Designing a nanobody against a Cenarchaeum symbiosum protein

The surface this nanobody covers combines strands, loops and helices, with nonpolar side chains lying between basic and acidic ones. It belongs to a pyridoxamine 5'-phosphate oxidase N-terminal domain-containing protein from Cenarchaeum symbiosum. All structures and outcomes here are computed predictions, not measurements.

The target, possibly one domain of the protein: MEEPKPFPKQDRDEFLKKQKLLRLATTCPDGTPHVVPVWYEYANGKINIGTNTGTQKARNVKSCPRAGFCVDEGVDAPGVTAVAGSGSANVILDSNVVRNIENSILSRYPMTNTSTGEILDLTDCIIEITPDKYYSW

The starting nanobody: QVQLQESGGGLVQAGGSLRLSCAASGYPISKFINGWYRQAPGKEREFVAAIRSRDRTEYADSVKGRFTISRDNAKNTVYLQMNSLKPEDTAVYYCAAKDPFSPGETYWGQGTQVTVSS

Here is the predicted structure of the unmutated complex.
């Protein structure tokens, strides 16, 4: 029996949990799109990104609390698979919450203890995206 | 947003020394990876030095032992001490602040000219 397409919620969530690089889109105050690759974690229906309040992406979310995202794998047609979407975004500043979430994010990547410590020193906020639209292919 | 302004460039004889400064405003420099790059006429911009959290430093092979990167967080300023200068060090020197959370995103100053005469 063939399952319906496009992606069921479970397949979408599994894909988001598995991938390593997310393209984050935010809006500058003048309307200019800002798009950068980020490390992330998908958990509890939310996308979490560690950063600091001085970065452009964090300032953009502060002024316009919406974000877009795209996660994909494969480069050769027809092997490209992607989940994209958009949602509300907020900036989490509580230092204990930030540290716990960033540690969880960094645990997904091959890093030395030294590199982890250096990134944690630089992390003072989390961008939390609550997706409300998804596109997949 | 971090804004960066280099100063301290100029003309110096080979074998001499020069200290570059990069004053930052808008955010503490300690929240970024700070670095220096240089670009000679007709060449691509190349890495010179970086300083990371906990003051871990990196240098291009061509400047090791001669150049020292440092920072003063209270003054929000990054420095490049350049000793034993050679004519091939002639370039526009750029201060950089790299976003450690977004591979490839870097904030740049406008540059300061260093000219080493033989």
């Amino acid at each position: 029996m063939e399952e319906p397409k496009p992606f069921p919620k479970q397949d979408r969530d599994e894909f988001l949990k598995k991938q390593k690089l997310l393209r984050l889109a935010t809006t500058c105050p003048d309307g200019t799109p800002h798009v950068v690759p980020v490390w992330y974690e998908y958990a509890n229906g939310k996308i979490n990104i560690g950063t600091n309040t001085g970065t452009q992406k964090a300032r953009n979310v502060k002024s316009c609390p919406r974000a877009g995202f795209c996660v994909d794998e494969g480069v050769d047609a027809p092997g490209v698979t992607a989940v994209a979407g958009s949602g509300s975004a907020n900036v989490i500043l509580d230092s204990n919450v930030v540290r716990n979430i960033e540690n969880s994010i960094l645990s997904r990547y091959p890093m030395t203890n030294t590199s982890t410590g250096e990134i944690l020193d630089l992390t003072d906020c989390i961008i939390e995206i609550t997706p409300d639209k998804y596109y997949s292919w | 947003q971090v804004q960066l302004q280099e100063s301290g460039g100029g003309l110096v004889q080979a074998g001499g020394s020069l200290r570059l400064s990069c004053a930052a405003s808008g955010y503490p420099i300690s929240k970024f990876i700070n670095g220096w790059y240089r670009q000679a006429p007709g060449k691509e911009r190349e890495f010179v030095a970086a300083i990371r959290s906990r003051d871990r430093t990196e240098y291009a092979d061509s400047v090791k032992g001669r150049f020292t990167i440092s920072r003063d967080n209270a003054k929000n300023t990054v420095y490049l001490q350049m000793n034993s200068l050679k004519p091939e060090d002639t370039a526009v020197y750029y201060c950089a602040a790299k976003d450690p959370f977004s591979p490839g995103e870097t904030y740049w100053g406008q540059g300061t000219q260093v000219t080493v005469s033989s």

Numbering is sequential along each chain, with no antibody scheme. Initially, the binder's first binding loop, CDR1, lies against target Asn52 to Gly54, and CDR2 meets target Glu118 and Asp121. CDR3 reaches target residues including Val36, Lys57 and Leu122.

What happens with alanine in place of the binder's Lys31? The substitution is predicted to be harmless but brings no gain, so it is not kept. Lysine makes a salt bridge with target Asp124 and a backbone hydrogen bond to Asn52, while alanine simply rests against Asn52 and Gly54. That bridge appears dispensable.

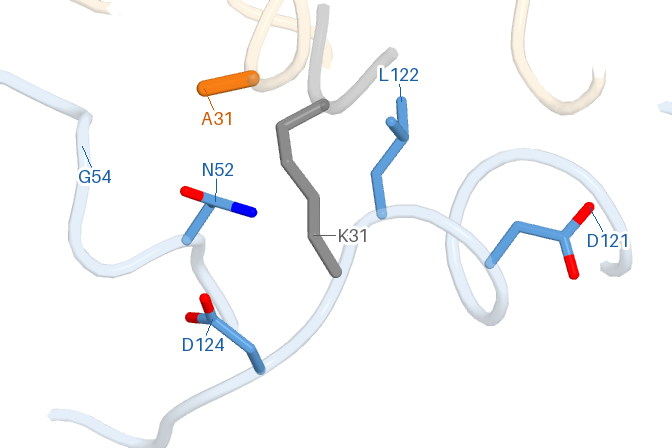
Alanine (orange) in place of binder Lys31 (gray), with target residues including Asn52, Gly54 and Asp124 (blue). The close-ups each come from a single predicted structure, whose polar contacts are dashed; the discussion ignores those that don't recur across predictions.

What about leucine in place of Tyr27, also in CDR1? This mutant is superior by the score and becomes the best design so far. Tyrosine lies along target Asn52 to Gly54 and hydrogen-bonds to Thr53 and Asp124, whereas leucine only grazes Arg59. The benefit may arise elsewhere, since binder Pro28, Phe32 and Pro103 gain contacts with target Gly54, Thr55 and Trp39, respectively.

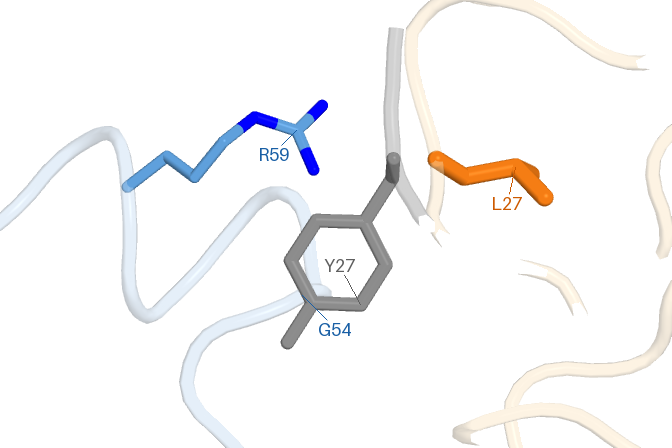
Leucine in place of binder Tyr27, old binder overlaid on the new pose, with target Gly54 and Arg59.

How does CDR3 take methionine in place of Pro100, histidine in place of Phe101 and glutamate in place of Ser102? Together they are predicted to be very harmful. Methionine adds target Ile119, histidine hydrogen-bonds to Thr123 but loses Asn52, Thr55 and Ile119, and glutamate forms a salt bridge with Lys57. Lost packing or lost proline rigidity may be the cost, but no substitution is isolated.

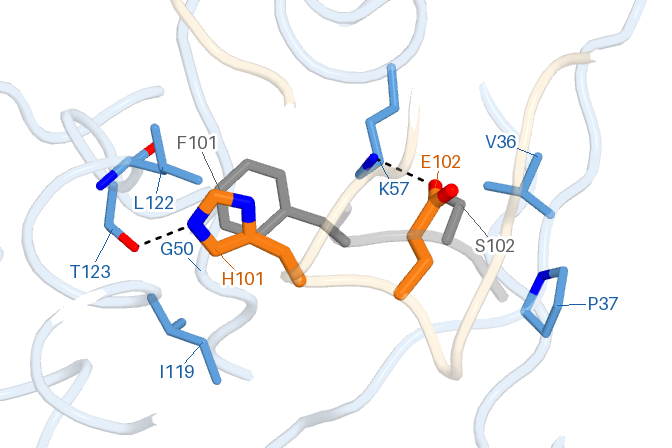
Histidine and glutamate in place of binder Phe101 and Ser102, with target Val36, Lys57 and Thr123.

What follows from tyrosine in place of Phe32, proline in place of Ser53 and valine in place of Tyr107, one in each binding loop? The result is far inferior by the score. Previously, phenylalanine touched target Gly54 and Thr55, serine hydrogen-bonded to Asp121, and tyrosine brushed His34 and Gln56. Proline cannot donate that hydrogen bond, but the mutant cannot be placed reliably, so the cause stays uncertain.

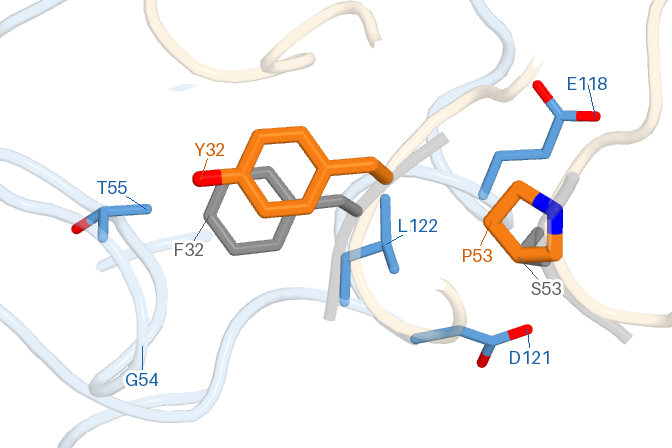
Proline and tyrosine in place of binder Ser53 and Phe32, with target Gly54, Thr55 and Asp121.

And if the binder has tyrosine in place of Leu27, leucine in place of Asp99 and arginine in place of Ser102? This is predicted to be very harmful. Aspartate and serine had both engaged target Lys57. Now the binder sits differently, with tyrosine and leucine on target Leu122 and arginine paired with the target's Glu102. Removing an acid and adding a base near that lysine plausibly disfavors the earlier pose.

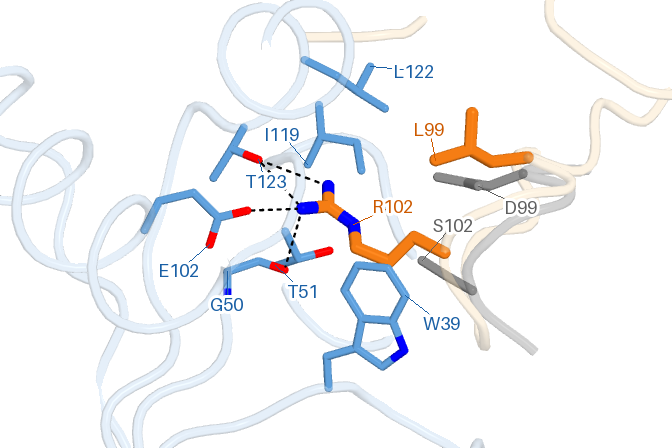
Arginine and leucine in place of binder Ser102 and Asp99, old binder overlaid on the new pose, with target Trp39, Glu102 and Leu122.

What comes of aspartate in place of the binder's Leu27, alanine in place of Lys31 and histidine in place of Phe101? The combination is predicted to be helpful, and all three are carried forward. Aspartate turns a glancing contact with target Arg59 into a salt bridge, while alanine gives up the bridge to Asp124. Histidine packs less widely than phenylalanine but hydrogen-bonds to target Thr123, and its backbone pairs with that of Trp39. These polar pairings may explain the gain, though the credit cannot be divided.

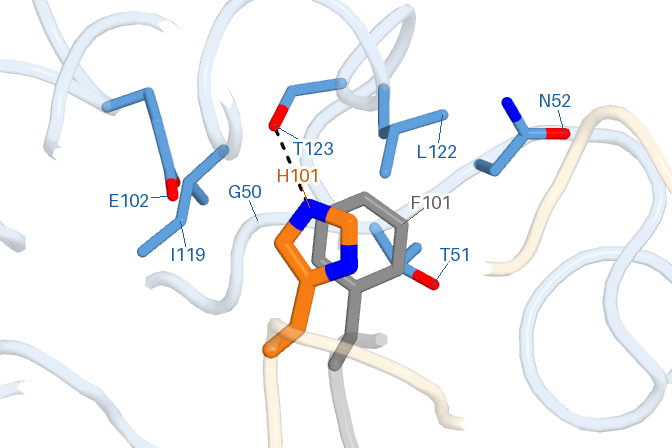
Histidine in place of binder Phe101, with target Gly50, Thr51, Leu122 and Thr123.

What does lysine in place of the binder's Asp27 do? By the score, it is far inferior. Lysine still touches target Thr55 and adds a hydrogen bond to Gln56, but the salt bridge with Arg59 is gone. A positive charge probably fits poorly beside that arginine.

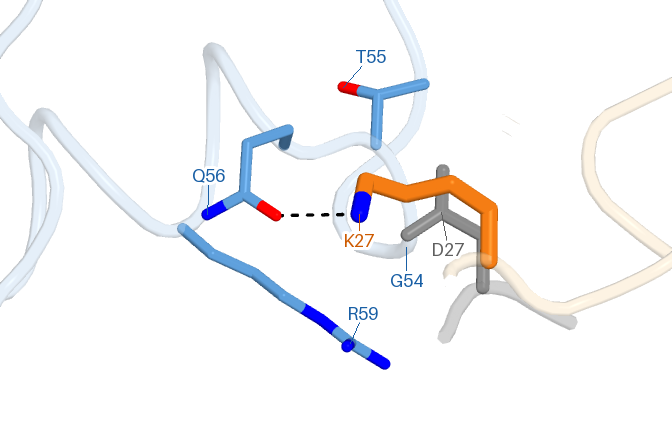
Lysine in place of binder Asp27, with target Thr55, Gln56 and Arg59.

Does glycine in place of Lys98, in CDR3, make a difference? The mutant is about level by the score and is set aside. Lysine only skims target Thr114 and glycine has no lasting contact, so there seems little to lose.

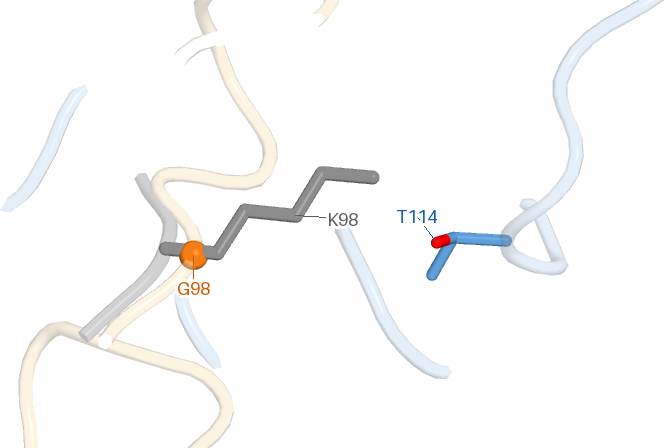
Glycine in place of binder Lys98, with target Thr114.

How does glutamate in place of the binder's Ser102 fare alone? It is superior by the score and joins the best design so far. Serine's hydrogen bond to the backbone of target Pro37 gives way to packing against Val36 and a salt bridge with Lys57. The longer, acidic side chain seems to suit both neighbors. Its earlier appearance in a losing trio shows how other changes can mask a useful substitution.

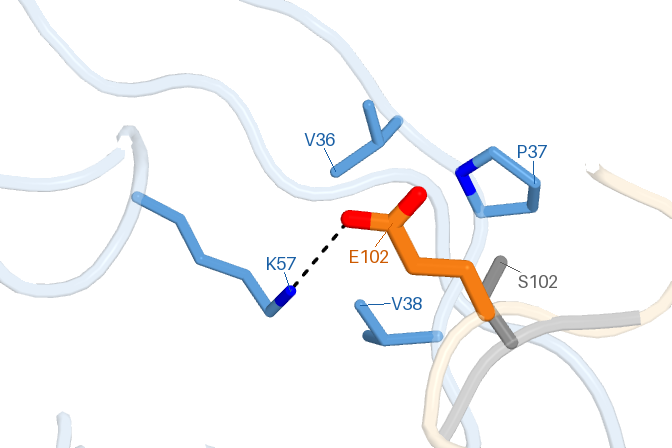
Glutamate in place of binder Ser102, with target Val36, Pro37 and Lys57.

What if CDR3 carries glutamate in place of Asp99, arginine in place of His101 and phenylalanine in place of Pro103? The set is predicted to be very harmful. Glutamate keeps the charge yet loses the bridge to target Lys57. Arginine pairs with the target's Glu102 but forfeits the backbone bond to Trp39, and phenylalanine loses Val38. Shape seems to matter alongside charge.

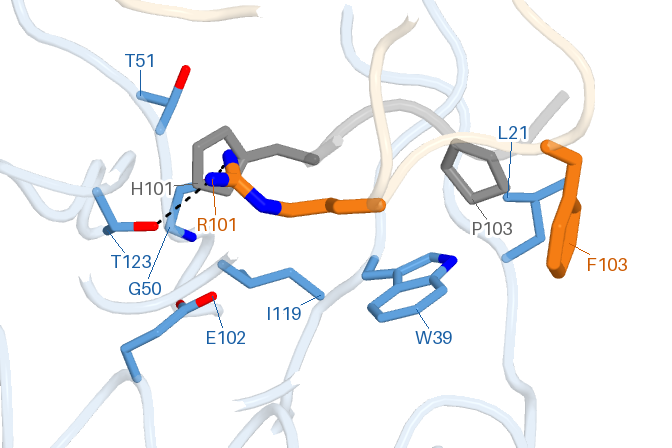
Arginine and phenylalanine in place of binder His101 and Pro103, with target Leu21, Trp39 and Glu102.

Turning to CDR2, what of alanine in place of Arg56? It is predicted to be harmless, with no gain, and is not adopted. A salt bridge to target Glu118 disappears, perhaps cheaply because binder Arg52 also pairs with that glutamate.

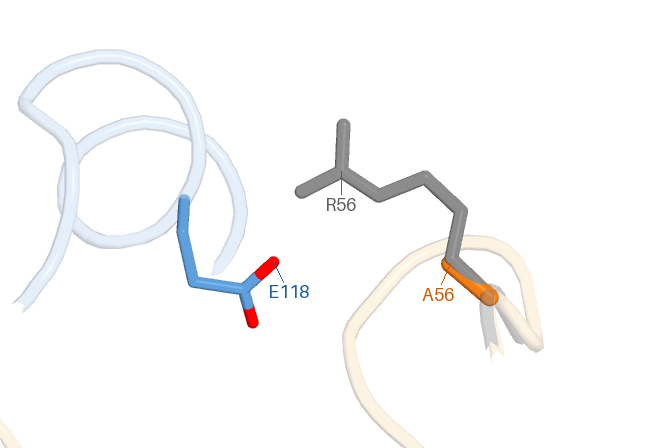
Alanine in place of binder Arg56, with target Glu118.

Where do leucine in place of Gly26, lysine in place of Ile33 and tyrosine in place of Arg56 leave the binder? It is inferior by the score. Leucine preserves a backbone hydrogen bond to target Arg59, and tyrosine drops the bridge to Glu118. Lysine bridges to that glutamate but abandons isoleucine's contact with target Leu122. That lost nonpolar packing is a plausible cause, untested alone.

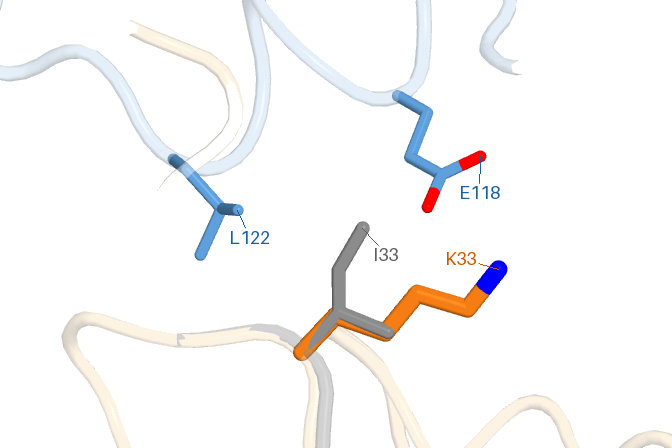
Lysine in place of binder Ile33, with target Glu118 and Leu122.

And glutamine in place of Gly26, in CDR1? The score is essentially unchanged, so glycine stays. The hydrogen bond to target Arg59 persists, presumably because it uses the binder's backbone.

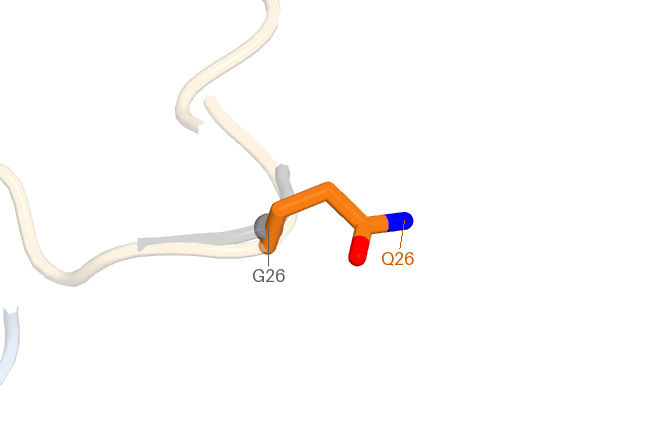
Glutamine in place of binder Gly26.

What should we expect from lysine in place of the binder's Arg56? This substitution is predicted to be harmless, and the best design so far stands. Although positive, lysine does not hold the bridge to target Glu118, which again looks optional.

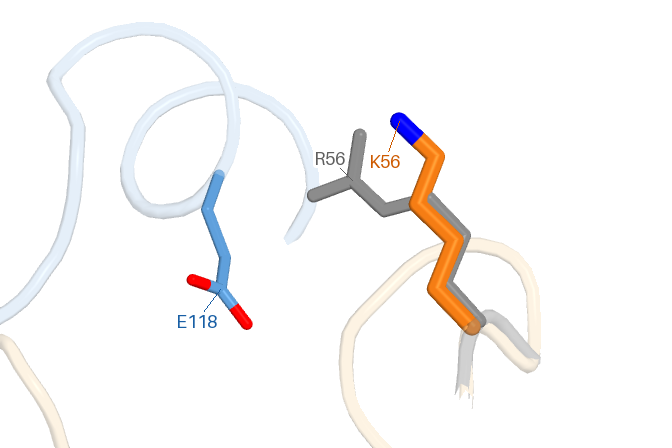
Lysine in place of binder Arg56, with target Glu118.

How does CDR3 respond to leucine in place of Pro103? The change is predicted to be harmful. Proline nestles against target Leu21, Val38 and Trp39, and of these leucine keeps only Leu21. A new backbone hydrogen bond with target Pro37 apparently does not compensate.

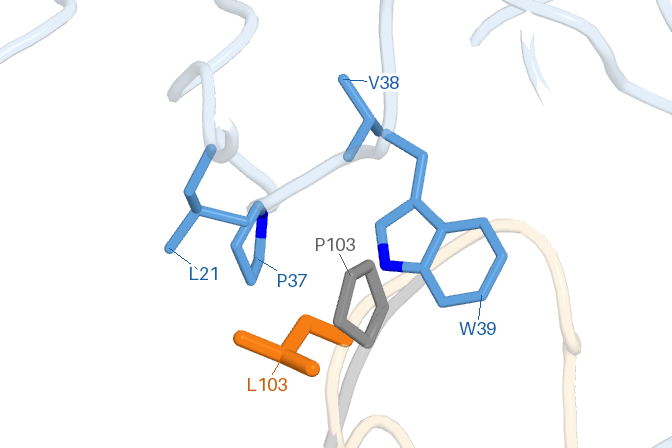
Leucine in place of binder Pro103, with target Leu21, Pro37, Val38 and Trp39.

What if leucine in place of the binder's Pro103 comes with lysine in place of Ser53 and histidine in place of Arg56? This mutant is inferior by the score. Lysine loses serine's hydrogen bond to target Asp121 and its contact with Leu122, and histidine lets go of Glu118. Leucine now reaches target Leu21, Pro37 and Trp39 but still misses Val38, so proline's particular fit may be part of the explanation.

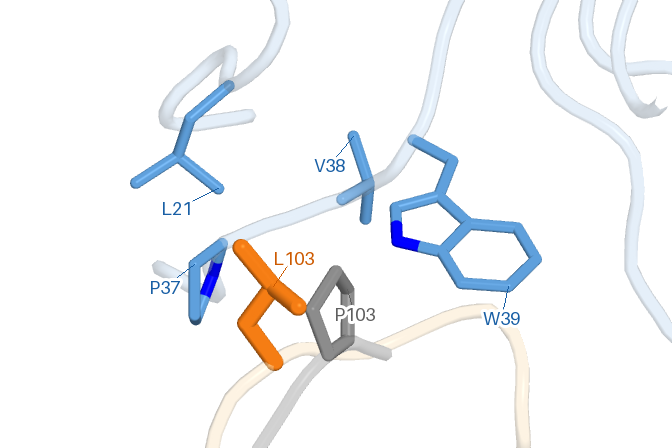
Leucine in place of binder Pro103 in the triple mutant, with target Leu21, Pro37, Val38 and Trp39.

The best design overall, far superior to the start by the score and confidently modelled, carries Asp27, Ala31, His101 and Glu102: QVQLQESGGGLVQAGGSLRLSCAASGDPISAFINGWYRQAPGKEREFVAAIRSRDRTEYADSVKGRFTISRDNAKNTVYLQMNSLKPEDTAVYYCAAKDPHEPGETYWGQGTQVTVSS

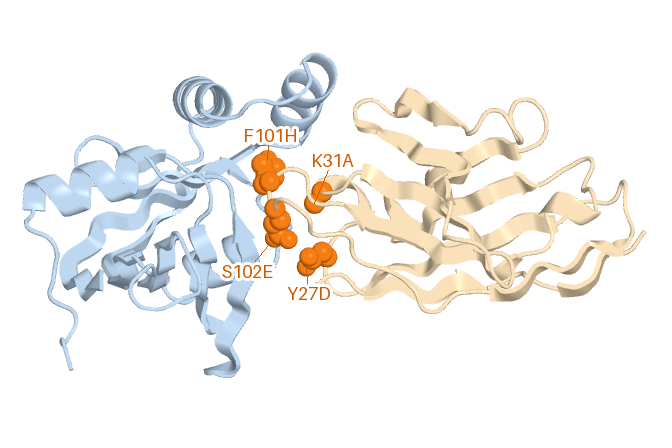
The final complex, target pale blue and binder pale orange, with side chains that differ from the start as orange spheres.

What, then, does this target want? The predictions favor acids facing its basic residues: binder Asp27 at target Arg59, and binder Asp99 and Glu102 at target Lys57. They also favor compact proline at binder position 103, against target Leu21, Val38 and Trp39. Single substitutions support the choices at 27, 102 and 103.

On evidence from combined substitutions only, they favor binder His101 hydrogen-bonded to target Thr123, small polar Ser53 at target Asp121, and nonpolar binder Ile33 and Pro100 against target Leu122. Binder positions 26, 31, 56 and 98 tolerate the single changes tried. The predictions argue against lysine at 27, a bulkier residue at 103 and, less certainly, arginine at 101 or 102. A new salt bridge is no guarantee of a predicted gain when existing packing or backbone bonds are lost with it.